Target, a STAS/SEC14 domain-containing protein from Chloroflexota: MSCTEIVHHKNKSIVLVNLANCSPQSTFTILDEAADVIAKSAPKSALILTDSTNATYNSEVSTAMKNFSAKNTPYVKGSAVVGADAMRKVLVAAIRVATKRDIRTFDTREQAMDWLVSL

Starting nanobody (VHH): QVQLVESGGGLVQSGDSLRLSCTASGRIIRNSFLGWYRQAPGKRRELVADIFSEDYINYADSVKGRFTISRDNTKDTVYLQMNSLKPEDTAVYYCNAFNIRKDEDYWGKGTQVTVSS

This is the structural model for those sequences.
């Protein structure tokens, strides 16, 4: 079963990037796969949900998240993160300022998906 | 043409301080994640600190409380104040600027910091 899936919510497609419980090495692989899936989207159309529950955060993961965000820019309409620790929330806020992108953190997948489809 | 130029490295004694500076040509420092990385012989390059804004400043655990990163956008410069230096801090220190919006990543050539006991 792939860690990157297309899920459907209220007649919209969302790219689910599942990082739950991942080590940094697993995170790098999953983000690379997710970027390839997202790159198949029409310009500015992708809705992305990343689940970071219990995923390890360190400087290498921080770099991978920044690179992932940069790579997705041509395709993304909105991005949501659940399960974020304090440091990941700060990084998400910095990315939002730097890119002017619709990217936010949420407490649950359902809240995140509801927001994504409202865009 | 964008260039990052580090300065301030040198040979110091354990317990000393150094201040590294990195100046960018052009105005790429605005809207960029700015960082200092280091690489000791035989080791991988590692993040020491990065900064985007007053709200986003991140340090490696090994340097917390001893090192301070800051930026001066009017001079297109990022600084690393290194206090209480230890021999383990010996490395080549590299300046990095990453413009995430444009997916542009820039690196300096590095400056050597050597801390003797």
């Amino acid at each position: 079963m792939s860690c990157t899936e297309i899920v459907h919510h209220k007649n919209k497609s969302i790219v689910l990037v599942n990082l739950a419980n991942c080590s940094p090495q697993s995170t790098f692989t999953i983000l690379d796969e997710a970027a390839d899936v997202i790159a198949k989207s029409a310009p500015k159309s992708a809705l992305i949900l990343t689940d970071s529950t219990n995923a390890t955060y360190n400087s290498e993961v921080s770099t991978a998240m920044k690179n992932f965000s940069a790579k997705n820019t041509p395709y993304v309409k909105g991005s949501a993160v659940v399960g974020a620790d304090a440091m990941r929330k700060v990084l998400v806020a910095a990315i939002r300022v730097a890119t002017k992108r619709d990217i936010r953190t949420f407490d649950t997948r359902e809240q995140a998906m509801d927001w994504l489809v409202s865009l | 043409q964008v260039q990052l130029v580090e300065s301030g490295g040198g040979l110091v004694q354990s317990g000393d301080s150094l201040r590294l500076s990195c100046t960018a040509s052009g105005r790429i420092i605005r809207n960029s994640f700015l960082g200092w990385y280091r690489q000791a012989p035989g080791k991988r390059r590692e993040l020491v600190a990065d900064i985007f804004s007053e709200d986003y400043i991140n340090y490696a655990d090994s340097v917390k409380g001893r090192f301070t990163i800051s930026r001066d956008n009017t001079k297109d410069t990022v600084y690393l104040q290194m206090n209480s230096l230890k021999p383990e801090d010996t490395a080549v220190y590299y300046c990095n600027a990453f413009n995430i919006r444009k997916d542009e990543d820039y690196w300096g050539k590095g400056t050597q910091v050597t801390v003797s006991s």

The site was mostly helical. One stretch of the target carried Ser59, Ser62, Lys66 and Ala70, and another offered a hydrophobic patch including Val90, Leu91, Ala94, Ile95, Val97 and Ala98. Numbering is sequential along each chain and follows no antibody scheme. All structures and outcomes here came from computational predictions of the interface, and none was measured.

## Mutant 1

In the starting binder, Phe52 to Ser was paired with Asn58 to Leu, both in CDR2. Phe52 had rested on target Ala94, Val97 and Ala98, while Asn58 only grazed target Met87. Predicted binding was severely impaired, and the start remained the working design. No reliable complex emerged, perhaps because serine left the hydrophobic patch uncovered.

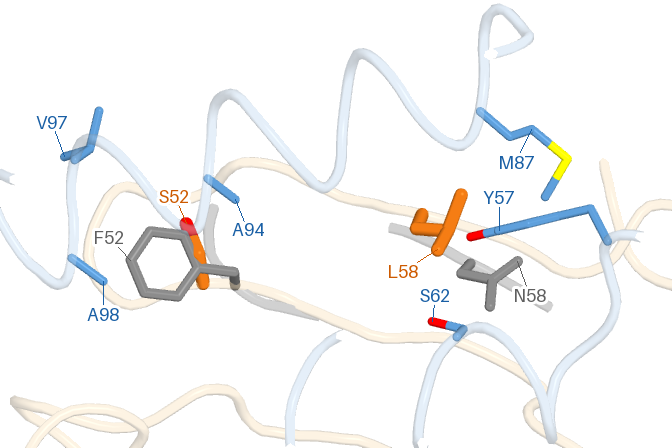
Phe52 to Ser and Asn58 to Leu, with old side chains gray, new ones orange, and target residues including Met87, Ala94 and Val97 blue. The close-ups each come from a single predicted structure, whose polar contacts are dashed; the text counts only contacts that most of the models share.

## Mutant 2

Phe33 to Leu in CDR1 came with Arg101 to Lys in CDR3. Phe33 had touched target Lys66, Leu91 and Ala94, and Arg101 lay near the like-charged target Lys100. For predicted binding, this was a large step backward. The binder could not be placed with confidence; leucine may have filled the ring's space poorly.

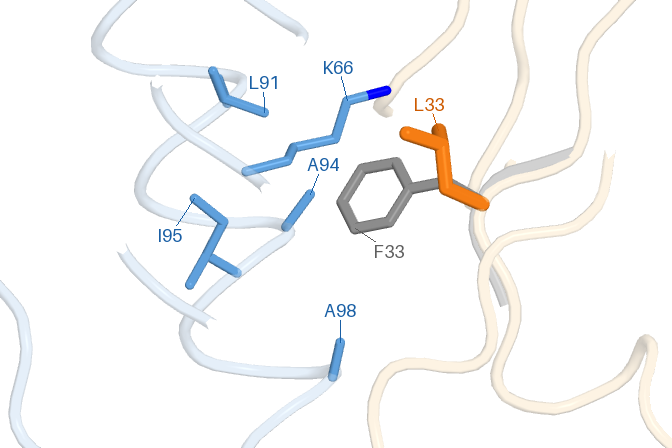
Phe33 to Leu, overlaid on the earlier pose, by target Lys66, Leu91 and Ala94.

## Mutant 3

Phe33 to Tyr added a hydroxyl to the ring against target Leu91 and Ala94, and Asn58 to Leu replaced an amide near target Met87. The model showed much looser binding and gave no trustworthy pose. Burying an unpaired hydroxyl could have been costly, though Leu58 was not ruled out.

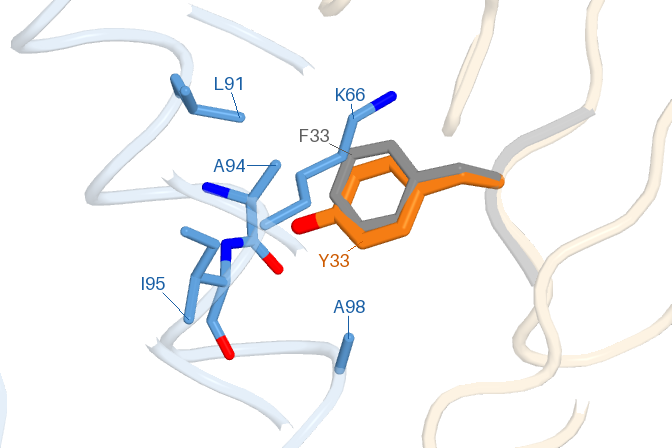
Phe33 to Tyr, overlaid on the earlier pose, by target Leu91, Ala94 and Ile95.

## Mutant 4

Phe33 to Leu and Phe98 to Ile removed two rings that lay against target Lys66, the second also reaching target Ala70. The mutant was classed as strongly reducing predicted affinity. Its contacts were unresolved, but the smaller side chains probably covered less of the lysine's hydrocarbon stem.

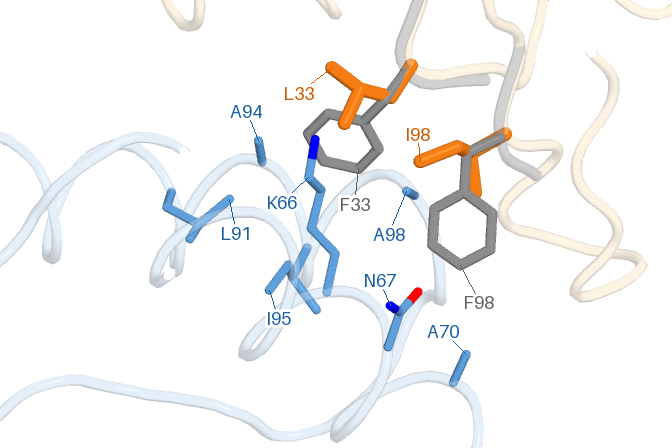
Phe33 to Leu and Phe98 to Ile, overlaid on the earlier pose, around target Lys66 and Ala70.

## Mutant 5

Phe33 to Trp enlarged the ring on target Lys66, Leu91 and Ala94, while Asp55 to Ser altered a residue that skimmed target Val90. The swap left a weaker predicted binder. Trp33 touched target Lys66, Ala94 and Ile95 but lost Leu91, and Ser55 stayed peripheral. Binder Asn58 gained a hydrogen bond to the backbone of target Ser59, while binder Ile100 left target Lys66, suggesting that the bulkier ring shifted the fit.

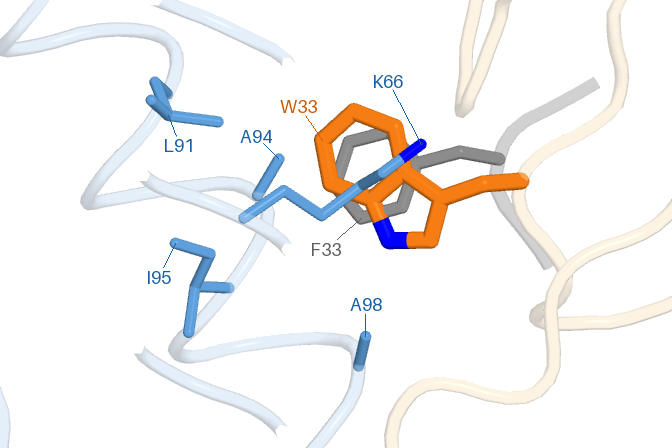
Phe33 to Trp among target Lys66, Leu91, Ala94 and Ile95.

## Mutant 6

Phe52 to Lys and Tyr56 to Pro replaced two rings on the hydrophobic patch. Tyr56 had covered target Val90, Leu91 and Ala94 and hydrogen-bonded to target Ser62. Predicted binding went down sharply, with no dependable pose. A charge likely suited this surface poorly, and proline may have distorted CDR2.

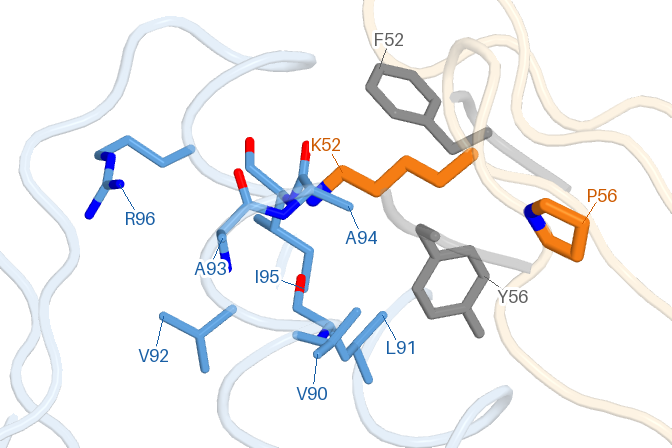
Tyr56 to Pro and Phe52 to Lys, overlaid on the earlier pose, near target Val90, Leu91 and Ala94.

## Mutant 7

Phe33 to Glu put an acid in place of the ring by target Lys66 and Leu91, and Asp103 to Trp enlarged the residue on target Ala70. Modelled binding was greatly impaired, and the complex was uncertain. Any attraction to the lysine may have been outweighed by burying a charge or by the tryptophan's bulk.

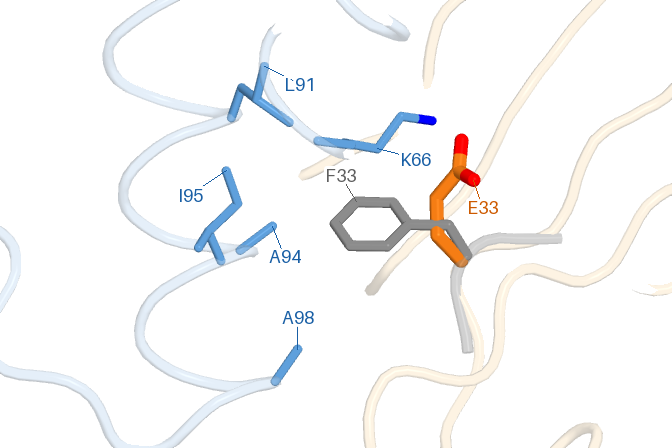
Phe33 to Glu, overlaid on the earlier pose, by target Lys66 and Leu91.

## Mutant 8

Ile100 to Thr was combined with Asp103 to Asn. Ile100 had nestled among target Lys66, Ser69, Ala70, Ile95 and Thr99, sharing Ala70 with Asp103. In terms of computed binding, this was a major setback. No convincing pose formed, possibly because the smaller, polar threonine could not bridge the two helical stretches.

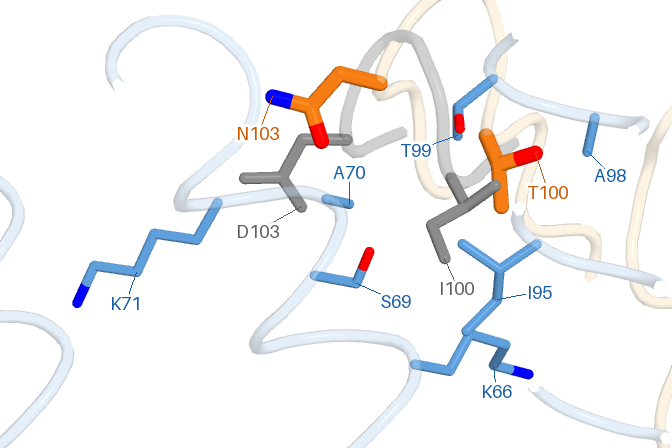
Ile100 to Thr and Asp103 to Asn near target Ser69, Ala70 and Ile95.

## Mutant 9

Phe33 to Trp, at the contact with target Lys66 and Leu91, came with Arg101 to Pro, near target Lys100. The prediction was far looser binding, without a settled pose. Since Trp33 had been less damaging in mutant 5, proline's constraint on the CDR3 backbone plausibly added to the loss.

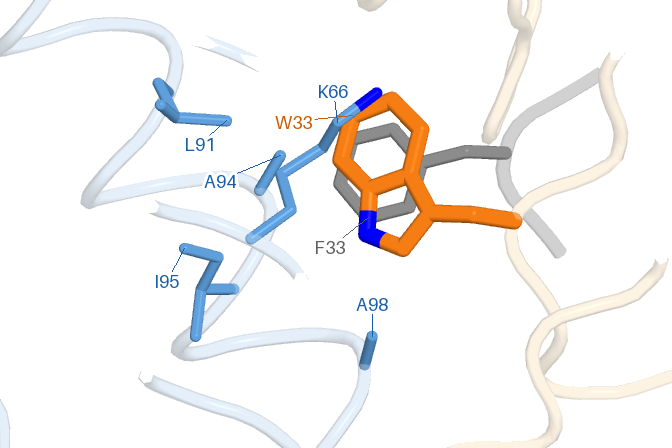
Phe33 to Trp with target Lys66, Leu91 and Ala94.

## Mutant 10

Arg101 to Phe and Asp103 to Arg moved a positive charge from beside target Lys100 to the position touching target Ala70. The computed classification was strongly affinity-reducing. Contacts could not be assigned, although Arg103 might have been repelled by nearby target Lys71.

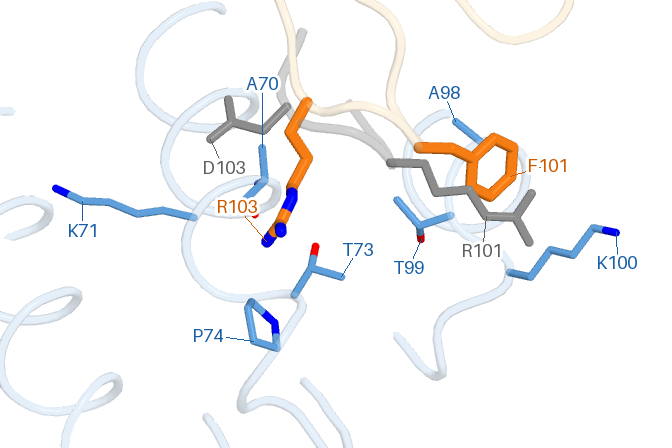
Asp103 to Arg and Arg101 to Phe, overlaid on the earlier pose, near target Ala70, Lys71 and Lys100.

## Mutant 11

Phe33 to Leu and Tyr56 to Asn replaced two rings that shared target Leu91 and Ala94. The resulting binder was predicted to be much weaker. Its placement was unreliable, and lost aromatic cover over those residues was a likely cause.

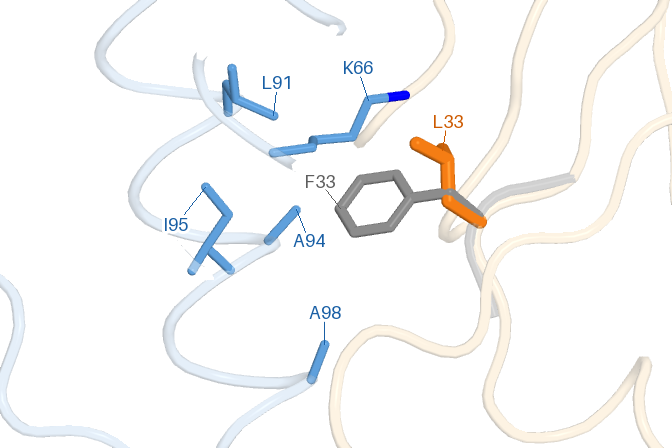
Phe33 to Leu, overlaid on the earlier pose, facing target Leu91 and Ala94.

## Mutant 12

Arg101 to Ile and Asp103 to Leu made the residues near target Lys100 and Ala70 hydrophobic. Expected binding fell steeply, and the start was still the working design. With no credible pose, the reason was unclear, but removing the like-charge pairing was evidently not enough.

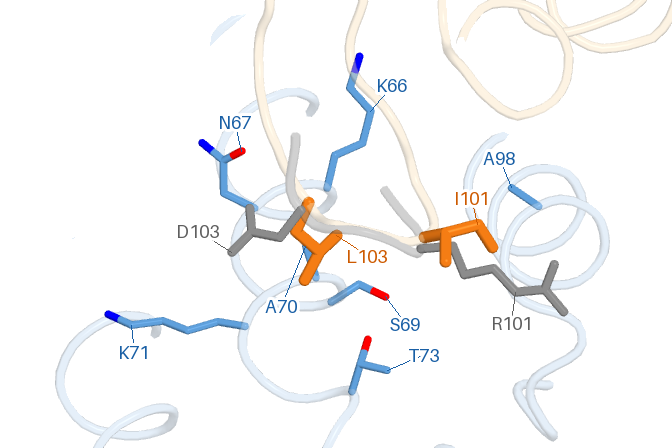
Arg101 to Ile and Asp103 to Leu, overlaid on the earlier pose, near target Ala70, Lys71 and Thr73.

## Mutant 13

Asp55 to Leu and Asn58 to Tyr changed residues that had only brushed target Val90 and Met87, respectively. Predicted binding improved, and this became the working design.

Leu55 reached target Val97. Tyr58 lay against target Tyr57, Asn58, Ser59 and Met87 and hydrogen-bonded to the Ser59 backbone. Binder Tyr37 gained a hydrogen bond to target Thr63, and binder Tyr56 gained one to target Tyr57, plus contact with target Met87. The pair probably helped by extending the interface while sparing its core.

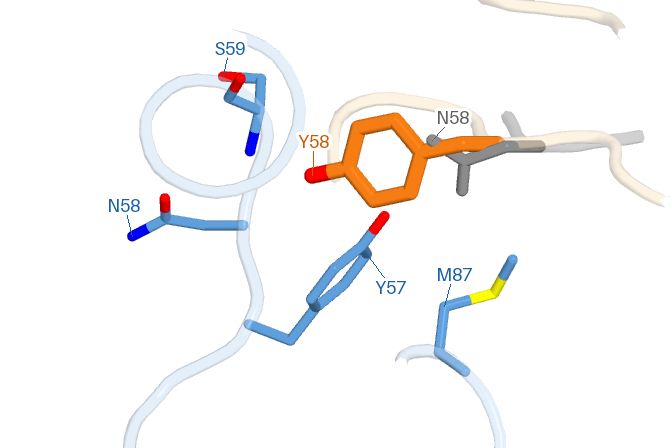
Asn58 to Tyr against target Tyr57, Asn58, Ser59 and Met87.

## Mutant 14

Phe33 to Tyr added a hydroxyl near target Leu91, Ala94 and Ile95, while Tyr56 to Phe took one from the residue bonded to target Tyr57 and Ser62. Predicted binding took a long step back from the new working design. The pose was unresolved, but each ring had plausibly been given the polarity less suited to its surroundings.

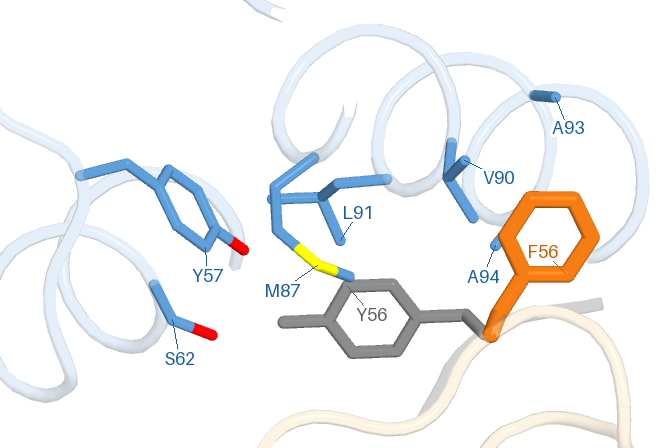
Tyr56 to Phe, overlaid on the earlier pose, by target Tyr57, Ser62 and Leu91.

## Mutant 15

Tyr58 to Asn removed the ring from target Ser59 and Met87, and Arg101 to Gly removed a side chain touching target Thr99 near Lys100. Modelled binding held about steady, and the working design was kept. Both new residues made only glancing contacts, and binder Tyr56 lost its bond to target Tyr57. Relief of charge repulsion may have offset these losses, or Tyr58 mattered less than its contacts suggested.

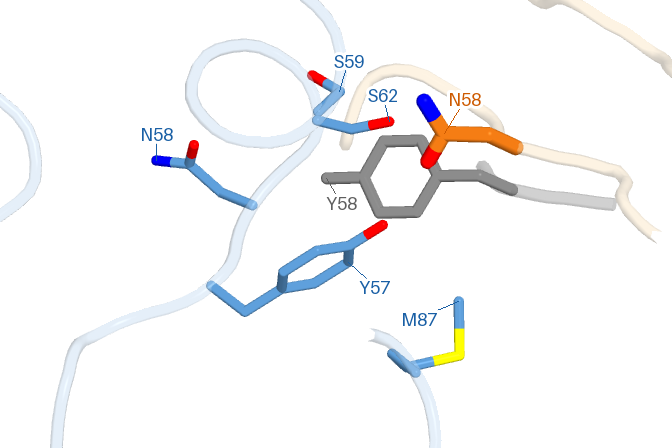
Tyr58 to Asn near target Tyr57, Ser59, Ser62 and Met87.

## Mutant 16

Phe33 to Tyr was joined by Asp50 to Ala. Both original residues had met target Lys66, Asp50 through a salt bridge. The mutant ranked as heavily reducing predicted affinity and had no reliable pose. Losing the lysine's countercharge could have hurt, but Tyr33 had also accompanied large losses with Asp50 intact.

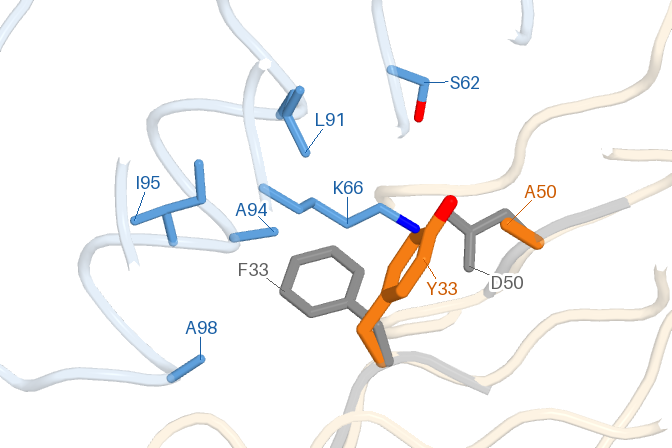
Phe33 to Tyr and Asp50 to Ala, overlaid on the earlier pose, around target Ser62, Lys66 and Leu91.

## Mutant 17

Phe98 to His changed the ring on target Lys66, Asn67 and Ala70, and Arg101 to Lys changed the residue by target Thr99 and Lys100. The swap gave a stronger predicted binder, which became the working design.

His98 kept target Lys66 and Asn67, while Lys101 touched target Thr99 without approaching Lys100 closely. The backbone of binder Ile100 gained a hydrogen bond to target Thr73. CDR3 may have seated better with less repulsion, though neither substitution was tested alone. The result also pointed to Leu33 as the likelier problem in mutant 2.

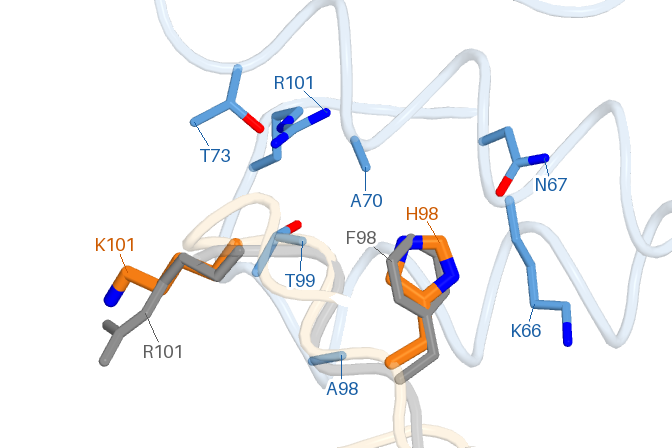
Arg101 to Lys and Phe98 to His with target Lys66, Asn67, Thr73 and Thr99.

## Mutant 18

Leu55 to Ser changed a residue that by then only skimmed target Val90, and Asp103 to Glu lengthened the acid on target Ala70. Predicted binding dropped a long way, and neither was kept. Their own contacts were unchanged, but binder Ile100 lost its bond to target Thr73 and binder Lys101 came near target Lys100. A CDR3 shift may have contributed, though the contacts did not fully explain so large a loss.

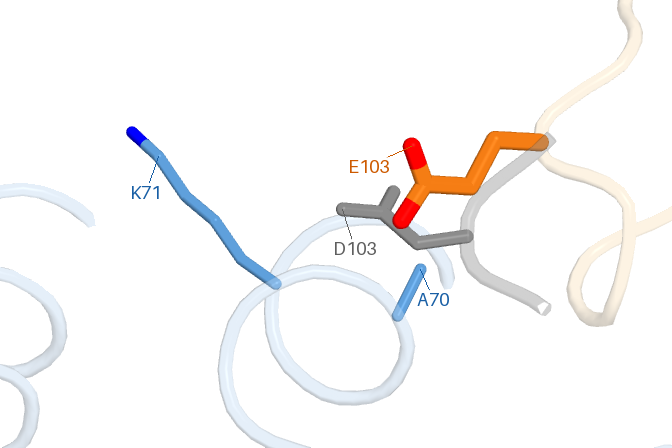
Asp103 to Glu beside target Ala70 and Lys71.

## The best design and what the target wanted

Mutant 17 was best overall, with predicted binding far better than the start. It carried Asp55 to Leu, Asn58 to Tyr, Phe98 to His and Arg101 to Lys.

Final sequence: QVQLVESGGGLVQSGDSLRLSCTASGRIIRNSFLGWYRQAPGKRRELVADIFSELYIYYADSVKGRFTISRDNTKDTVYLQMNSLKPEDTAVYYCNAHNIKKDEDYWGKGTQVTVSS

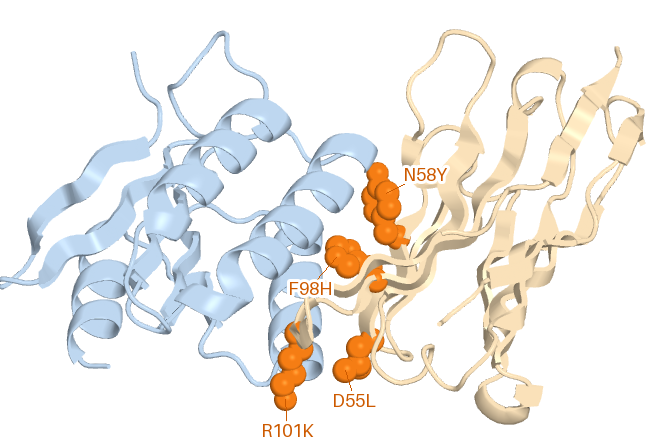
The final complex, with the target pale blue, the binder pale orange and side chains that differ from the start as orange spheres.

The predictions favored aromatic cover of the target's hydrophobic patch by binder Phe33, Phe52 and Tyr56, with binder Ile100 bridging the helices and Asp50 pairing with target Lys66. Around that core, they favored a binder with hydrophobic Leu55 alongside aromatic Tyr58, and the small polar ring of His98 alongside Lys101. Hydrogen bonds to target Ser59, Ser62, Thr63 and Thr73 completed the fit.

The predictions argued against stripping the core rings, adding polarity at binder positions 33, 52 or 100, and putting proline in the contact loops. Every mutant replacing binder Phe33 or Asp103 fared worse, even with a similar residue. Because all substitutions came in pairs, these single-position preferences remained inferences.